Minibinder substitutions against a UBC core domain-containing protein

The target is a eukaryotic UBC core domain-containing protein.

Target sequence: MSTPAKRRLMKDLKTIQSQTDETIFAAPFEDNIQLWCAVIIGPEGTIYQGGTFSLTLKFKETYPTNPPEIKFFSKMFHPNIYEDGSLCLDLLQMKWSPTYDVYGILVSIQSLLDDPNVSSPANIKAAELFTNDYEAYKEKVKETVIASWMDTN

Starting binder sequence: QMSMLERFLKQVEKTIGDIEEEIEEREEGSEEQIKFKKILAEWEKLKEILEKLIEKEKEGEEGEEENQ

The predicted pose of the binder on its target:
């Protein structure tokens, strides 16, 4: 019999498959609906344009009561992403609500790329460059866009 | 309506174009140009895999309709 978490993830899968969004892609691994791979495309008109950023989402049996664990596989340079790929986002901590689904989570992460929170950074160097030397910040981000193309598998 | 695989193929084609632009901007035979050519080759393989998966997706749909 399916569990509540697995039933919700099947609903989330149908929701994301029904989108017309050409910039957010996600699917579970074949053997485990509680482990997903996703790709977030860097938004047009931003310094992330062209990036194909890959990440994983791991769901516990307490989903959707508790949020997934999210970790970037792609190399990132961003104030709210730790060097190990872990993400620091209020939505995934104190402001989590069971009404968020996989598509909504991924849209929020995509929006965070070009709207960082520099007040409580996960990556101090990235926050420093964003605030004090934006040209250097852009160059580092361009490096991650190119690096994302090397993550084809 | 396009499936998610078809939308992803469209994005893969855009990324291939971006890589091709990086190749054109580099001096012929330079280390950076050779690096981008290797990346392009991997993306062309991904494109071929996606095209085959989309073909199978369409064949499965046609088979189901014929059986009903």
């Amino acid at each position: 019999m399916s569990t509540p978490a697995k039933r919700r993830l099947m609903k989330d899968l149908k929701t994301i498959q029904s989108q017309t969004d050409e910039t957010i892609f996600a699917a579970p691994f074949e053997d485990n609906i509680q482990l997903w791979c996703a790709v977030i495309i860097g938004p047009e008109g931003t310094i992330y344009q062209g990036g194909t950023f890959s990440l994983t989402l791991k769901f516990k049996e307490t989903y959707p009561t508790n949020p997934p664990e999210i970790k970037f596989f792609s190399k990132m340079f961003h104030p709210n992403i730790y060097e190990d790929g872990s993400l620091c986002l209020d939505l995934l901590q104190m402001k989590w609500s069971p009404t968020y689904d996989v598509y909504g989570i991924l849209v929020s992460i995509q929006s965070l790329l070009d709207d960082p929170n520099v007040s409580s950074p996960a990556n101090i160097k990235a926050a420093e460059l964003f605030t004090n030397d934006y040209e250097a910040y852009k160059e580092k981000v361009k490096e991650t866009v190119i690096a994302s193309w090397m993550d084809t598998n | 309506q396009m499936s998610m695989l078809e939308r992803f193929l469209k994005q893969v084609e855009k990324t291939i174009g971006d890589i091709e632009e990086e190749i054109e901007e580099r001096e012929e035979g330079s280390e950076e140009q050779i690096k981008f050519k290797k990346i392009l080759a991997e993306w062309e393989k991904l494109k071929e895999i996606l095209e085959k998966l989309i073909e199978k997706e369409k064949e499965g749909e046609e088979g189901e309709e014929e059986n009903q």

All structures and effects on binding here come from computer prediction, and none is measured.

The first mutant, D18→N, makes no real difference to predicted complex formation. Asparagine rests against target W149 as aspartate does, so the charge seems unimportant. Binder Q11 gains a hydrogen bond to the backbone of target E22, without evident benefit. The starting design remains the incumbent, the best design so far and the parent of the next mutant.

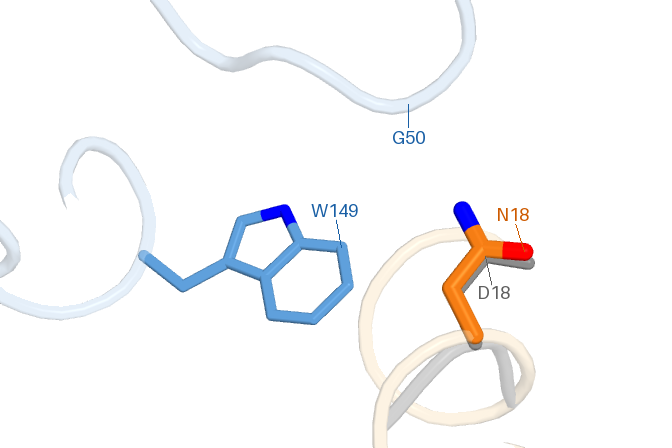
D18→N near target G50 and W149, with the old side chain gray, the new one orange and target residues blue. Each close-up shows one of several predicted models, with close polar atoms joined by dashes; the description keeps to bonds found in a majority of the models.

For F8→L + K10→I + E22→P + F36→P, the interface is predicted to bind far worse. The mutant has no reliable placement on the target. In the incumbent, binder F8 meets target F25, K10 pairs with target E22, binder E22 pairs with target K142, and F36 covers target I146 and W149. A proline in each helix could disrupt the fold, though the substitutions cannot be judged separately.

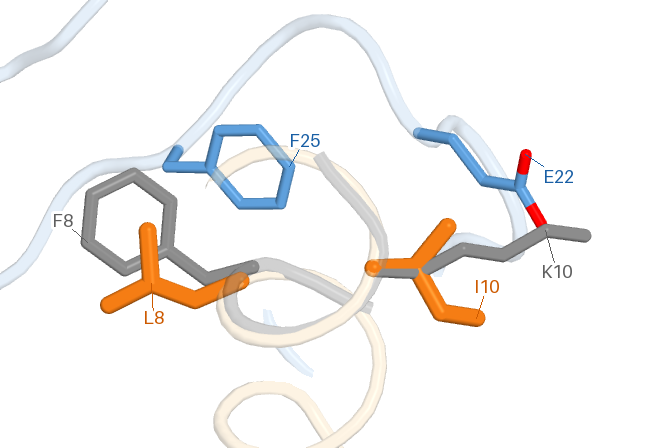
F8→L + K10→I overlaid on the incumbent's pose, with target E22 and F25.

The complex bearing F8→Y is predicted to be tighter than the incumbent's. Both rings, in the first helix, lie against target F25. Tyrosine keeps the aromatic contact and adds a hydroxyl, but no new interaction accounts for the gain. This mutant becomes the incumbent.

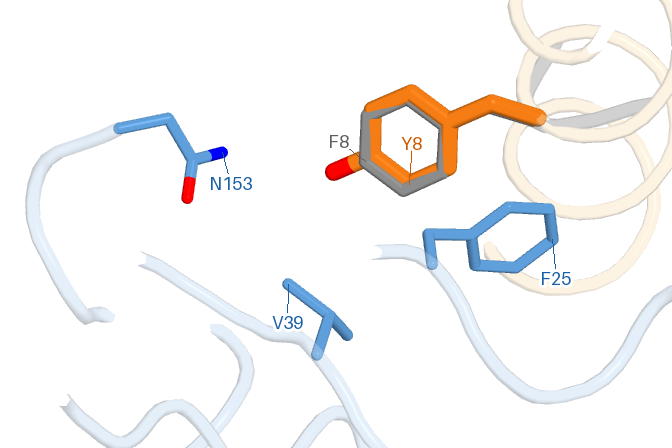
F8→Y with target F25, V39 and N153.

Once K10→R + Q11→L + K14→E + E22→D is in the sequence, expected affinity is much lower. No dependable binding mode emerges. Binder K14 forms a salt bridge with target E44, so glutamate there could turn attraction into repulsion. The other substitutions alter Q11, which meets target F25 and I41, and the reach of the salt bridges from binder K10 and E22. Any of them may contribute.

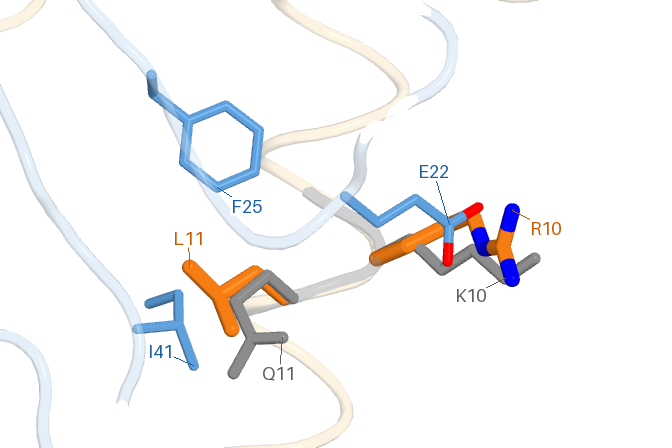
Q11→L + K10→R overlaid on the incumbent's pose, with target E22, F25 and I41.

Q11→R + K14→T + F36→W + W43→Y brings a large predicted loss in complex formation. The binder's position becomes uncertain. Its W43, in the second helix, normally contacts target T52 and W149 and hydrogen-bonds to the W149 backbone, which tyrosine may not reproduce. The mutant also enlarges residue 36 beside target W149, charges residue 11 and removes the partner of target E44, so the cause is unresolved.

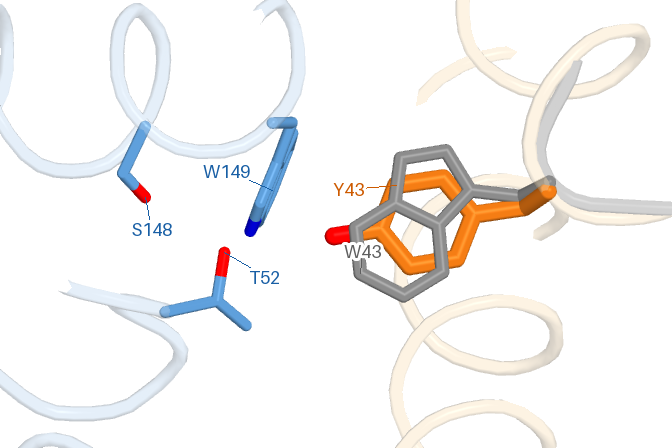
W43→Y overlaid on the incumbent's pose, with target T52, S148 and W149.

The M4→V + R7→P + K10→F + T15→H mutant has a far weaker modelled interface. No trustworthy complex is obtained. Binder R7 hydrogen-bonds to the backbone of target Q19 and D21, whereas proline cannot donate such bonds and strains a helix. That is one plausible cause, alongside changes to the contacts of M4 with target F25, K10 with target E22 and T15 with target W149.

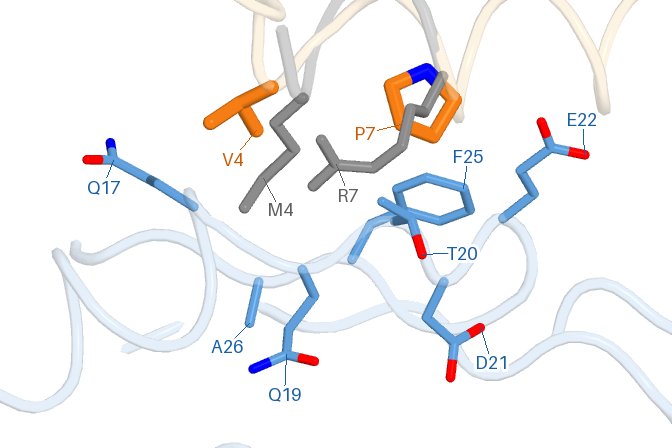
R7→P + M4→V overlaid on the incumbent's pose, with target Q19, D21, E22 and F25.

With E59→A, the computed complex is about as tight as the incumbent's. Neither side chain at this second-helix position keeps contact with the target, which fits the neutral result. The substitution is not kept.

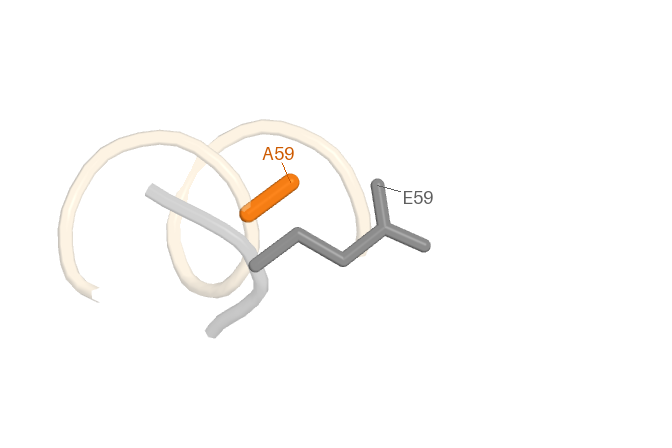
E59→A, with no target residue close enough to draw.

With R7→Y in place, predicted affinity falls sharply. Tyrosine still lies against target T20 and E22, but the hydrogen bonds to the backbone of target Q19 and D21 disappear. Binder K10 also loses its packing against target E22, and binder E22 its salt bridge to target K142. This loop appears to need a flexible, positive hydrogen-bond donor, and an aromatic ring is a poor replacement.

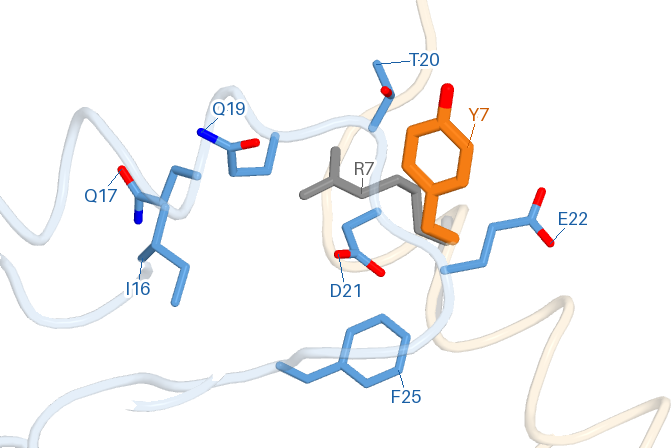
R7→Y with target Q19, T20, D21 and E22.

The predicted consequence of K10→P + I19→K + I39→L + L46→V is a large loss of binding. The model cannot settle on a bound arrangement. In the incumbent, binder I19 contacts target W149, I39 contacts W149 and M150, and L46 only grazes target N153. A charge at this hydrophobic patch could be costly, as could a helical proline replacing the K10 salt bridge to target E22.

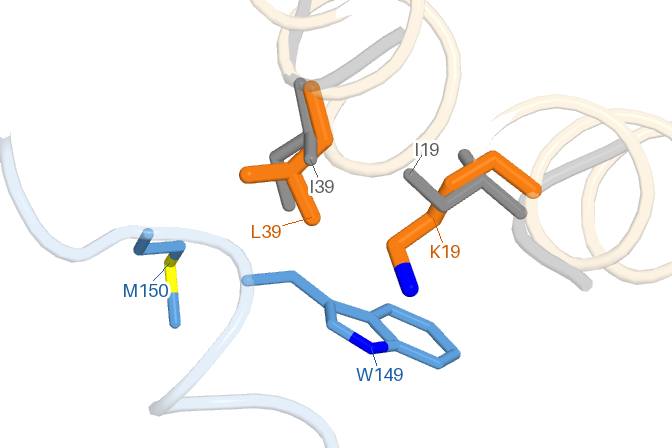
I39→L + I19→K overlaid on the incumbent's pose, with target W149 and M150.

For D18→Y, the interface is predicted to bind no differently. The larger side chain retains target W149 and also reaches target Q49 and G50. Since aspartate, asparagine and tyrosine fare alike, this position seems permissive, and the extra contact earns nothing evident. The incumbent stays.

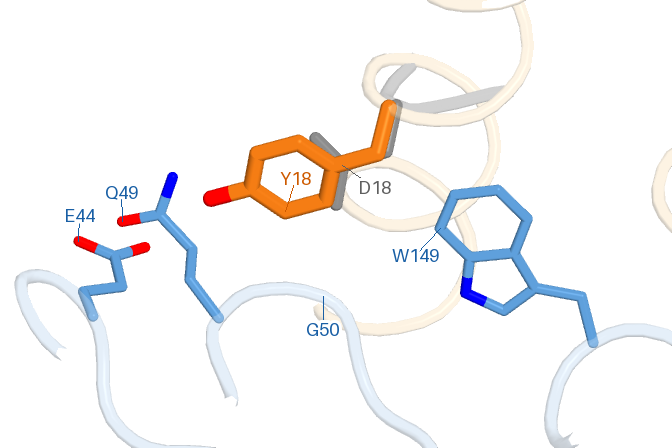
D18→Y with target Q49, G50 and W149.

The complex bearing D18→N + F36→L + I39→A + E61→A is predicted to be tighter than the incumbent's. Binder residue 18 stays against target W149, and residue 61 stays off the interface. L36 contacts target W149 and M150, where phenylalanine met I146 and W149, while A39 only brushes the W149 and M150 that isoleucine covered. Smaller side chains may let the second helix seat better. D18→N alone was neutral earlier, but no mutant isolates the other substitutions. All four carry forward in the new incumbent.

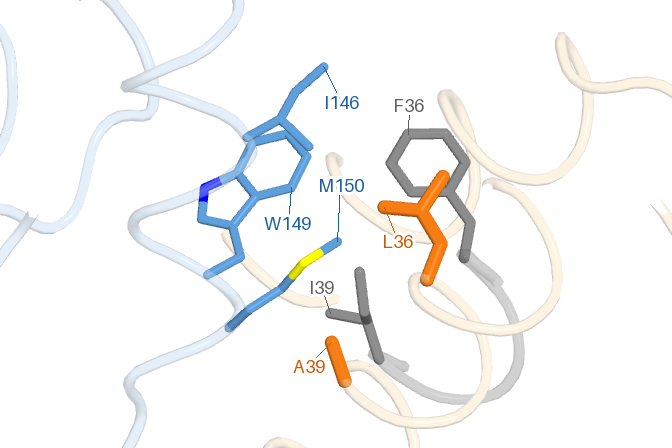
F36→L + I39→A with target I146, W149 and M150.

Once R7→L + Q11→R + N18→L + E22→A is introduced, expected affinity is far lower. Binder L7 retains only target T20, losing the backbone hydrogen bonds and the contacts with target E22 and F25. R11 still meets target F25 and I41, and L18 still meets W149, but A22 scarcely reaches W149. The earlier tyrosine result makes position 7 the leading suspect, without clearing the others.

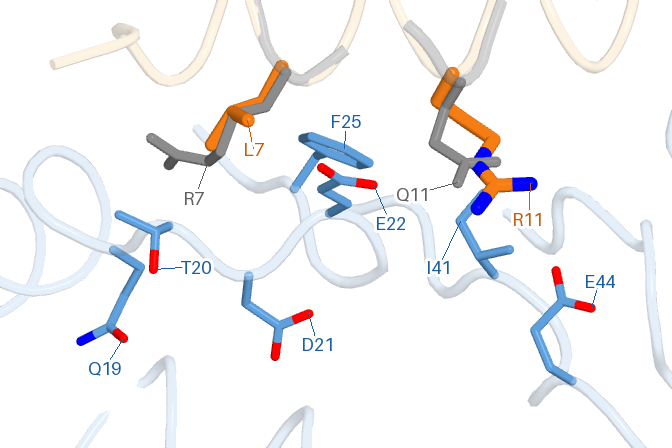
R7→L + Q11→R with target Q19, T20, D21, F25 and I41.

Q1→S + E20→Q + E21→D + Q33→W leaves predicted complex formation essentially unchanged. These positions, at the binder's N terminus and in both helices, make no lasting target contact before or after. Even the tryptophan finds no partner, and the set is not kept.

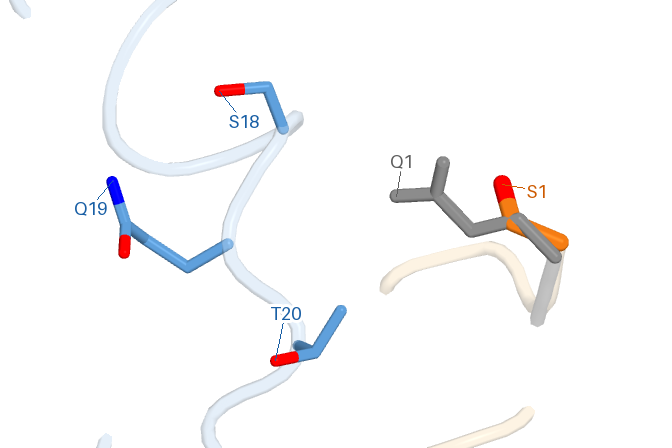
Q1→S near target S18, Q19 and T20.

The E13→K + I34→K + I49→L + E62→L mutant is modelled to bind about as well as the incumbent. All these helical positions stay clear of the target, which probably explains why the changes in charge are tolerated. The incumbent stays.

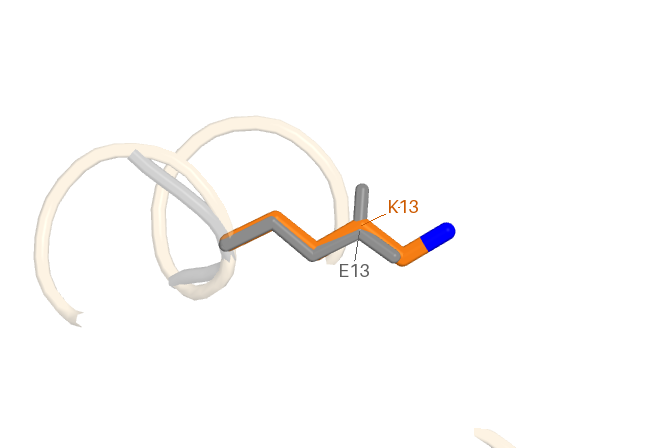
E13→K, with no target residue within drawing range.

With R7→K, the predicted complex is about as tight as the incumbent's. Lysine keeps the hydrogen bond to the backbone of target Q19 and the contacts with target E22 and F25. It gives up the D21 bond and the T20 contact, and binder M4 slips off F25. Set beside tyrosine, this suggests that a long, positive donor is what matters, even with only part of arginine's network. R7 is retained.

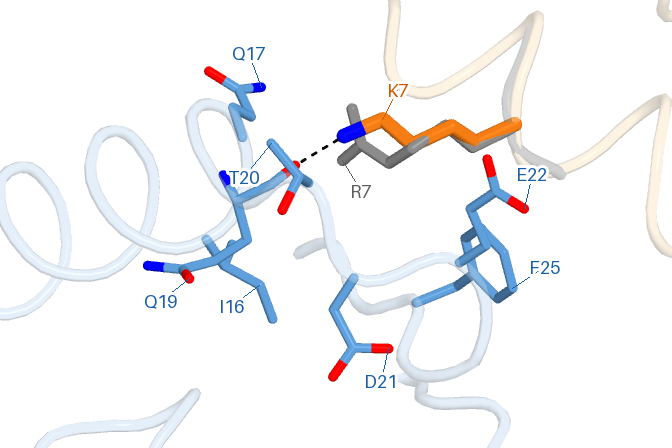
R7→K with target Q19, D21, E22 and F25.

After K10→N, expected affinity is about the same. The salt bridge to target E22 goes, and asparagine only skims that residue. Meanwhile binder M4 gains contact with target Q17, and R7 bonds to the Q17 backbone. The salt bridge is either dispensable or offset by these gains. K10 is retained.

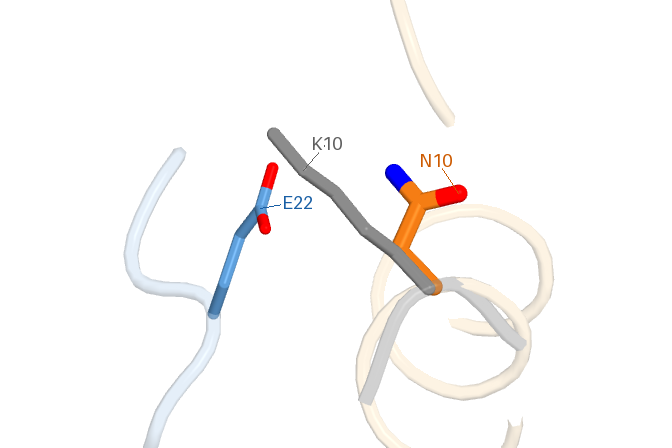
K10→N with target E22.

K14→L + K35→Q + A39→Y + E42→F gives a large predicted loss in complex formation. No credible docking remains. In the incumbent, binder K35 lies against target M150, while K14 lightly touches target E44, A39 touches W149 and M150, and E42 touches T152. Aromatic rings at 39 and 42 may crowd this surface, although the other substitutions could share the blame.

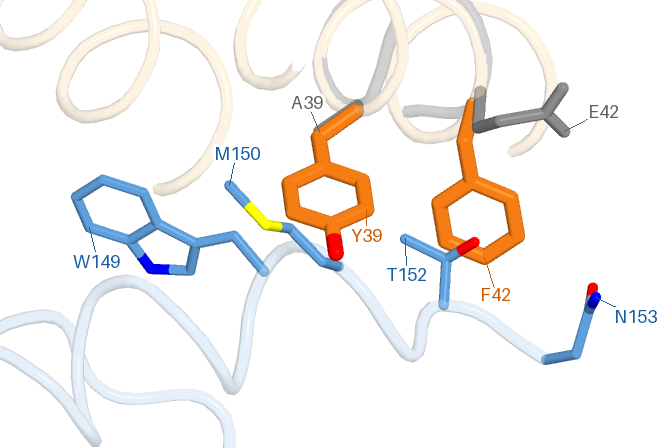
E42→F + A39→Y overlaid on the incumbent's pose, with target W149, M150 and T152.

For Y8→W + K10→G + E22→M + K35→Q, the interface is predicted to bind worse. Binder W8 adds target V39 to its F25 contact, and M22 adds target I146 to W149. However, G10 loses target E22 and Q35 largely lets go of target M150. Those losses, or glycine's tendency to loosen a helix, may outweigh the added hydrophobic contact. The incumbent stands.

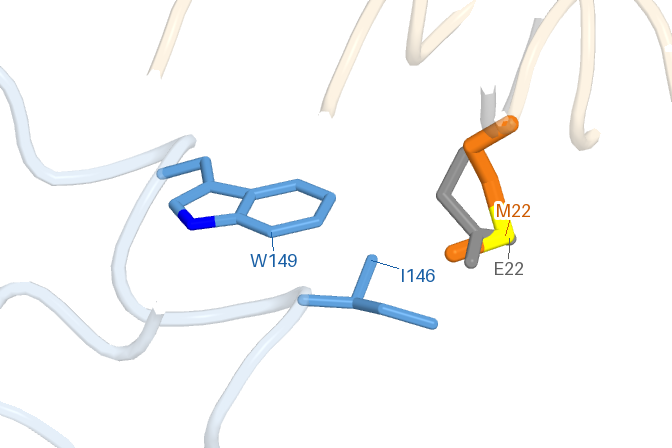
E22→M with target I146 and W149.

The best design overall carries F8→Y + D18→N + F36→L + I39→A + E61→A. It is predicted to bind far better than the start, with a confidently modelled interface.

Final binder sequence: QMSMLERYLKQVEKTIGNIEEEIEEREEGSEEQIKLKKALAEWEKLKEILEKLIEKEKEGAEGEEENQ

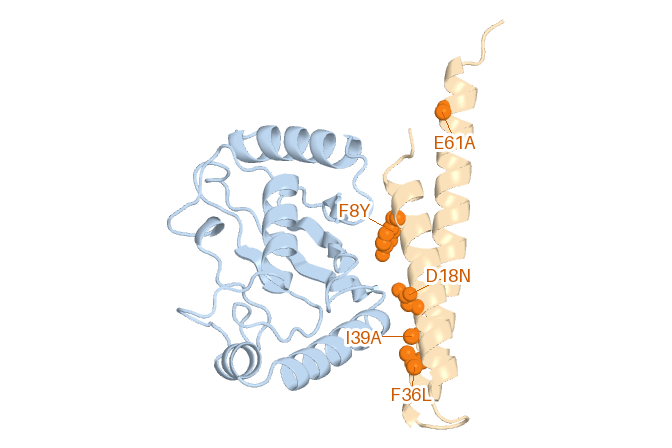
The final complex, with the target pale blue, the binder pale orange and side chains that differ from the start as orange spheres.

The predictions favor a binder that holds two patches on this target. At the Q19 to E22 loop and neighboring F25, they favor arginine or lysine at binder position 7, donating to the loop backbone, and tyrosine over phenylalanine at 8. Binder M4 and Q11 complete the cover of target F25 and I41, while the K10 salt bridge to target E22 is replaceable. Around target W149 and M150, the favored design uses binder T15, I19, E22, K35 and L36, with W43 supplying both a large ring and a backbone hydrogen bond. Leucine at 36 and alanine at 39 are favored as part of a set, and position 18 accepts varied side chains.

The clearest thing to avoid is losing the positive donor at 7. Helical prolines, a charge at 19, an acid at 14 and rings at 39 and 42 also look unfavorable, though each appears only in combination with other substitutions. Changes confined to positions off the interface, or simply adding contact area, bring no predicted gain.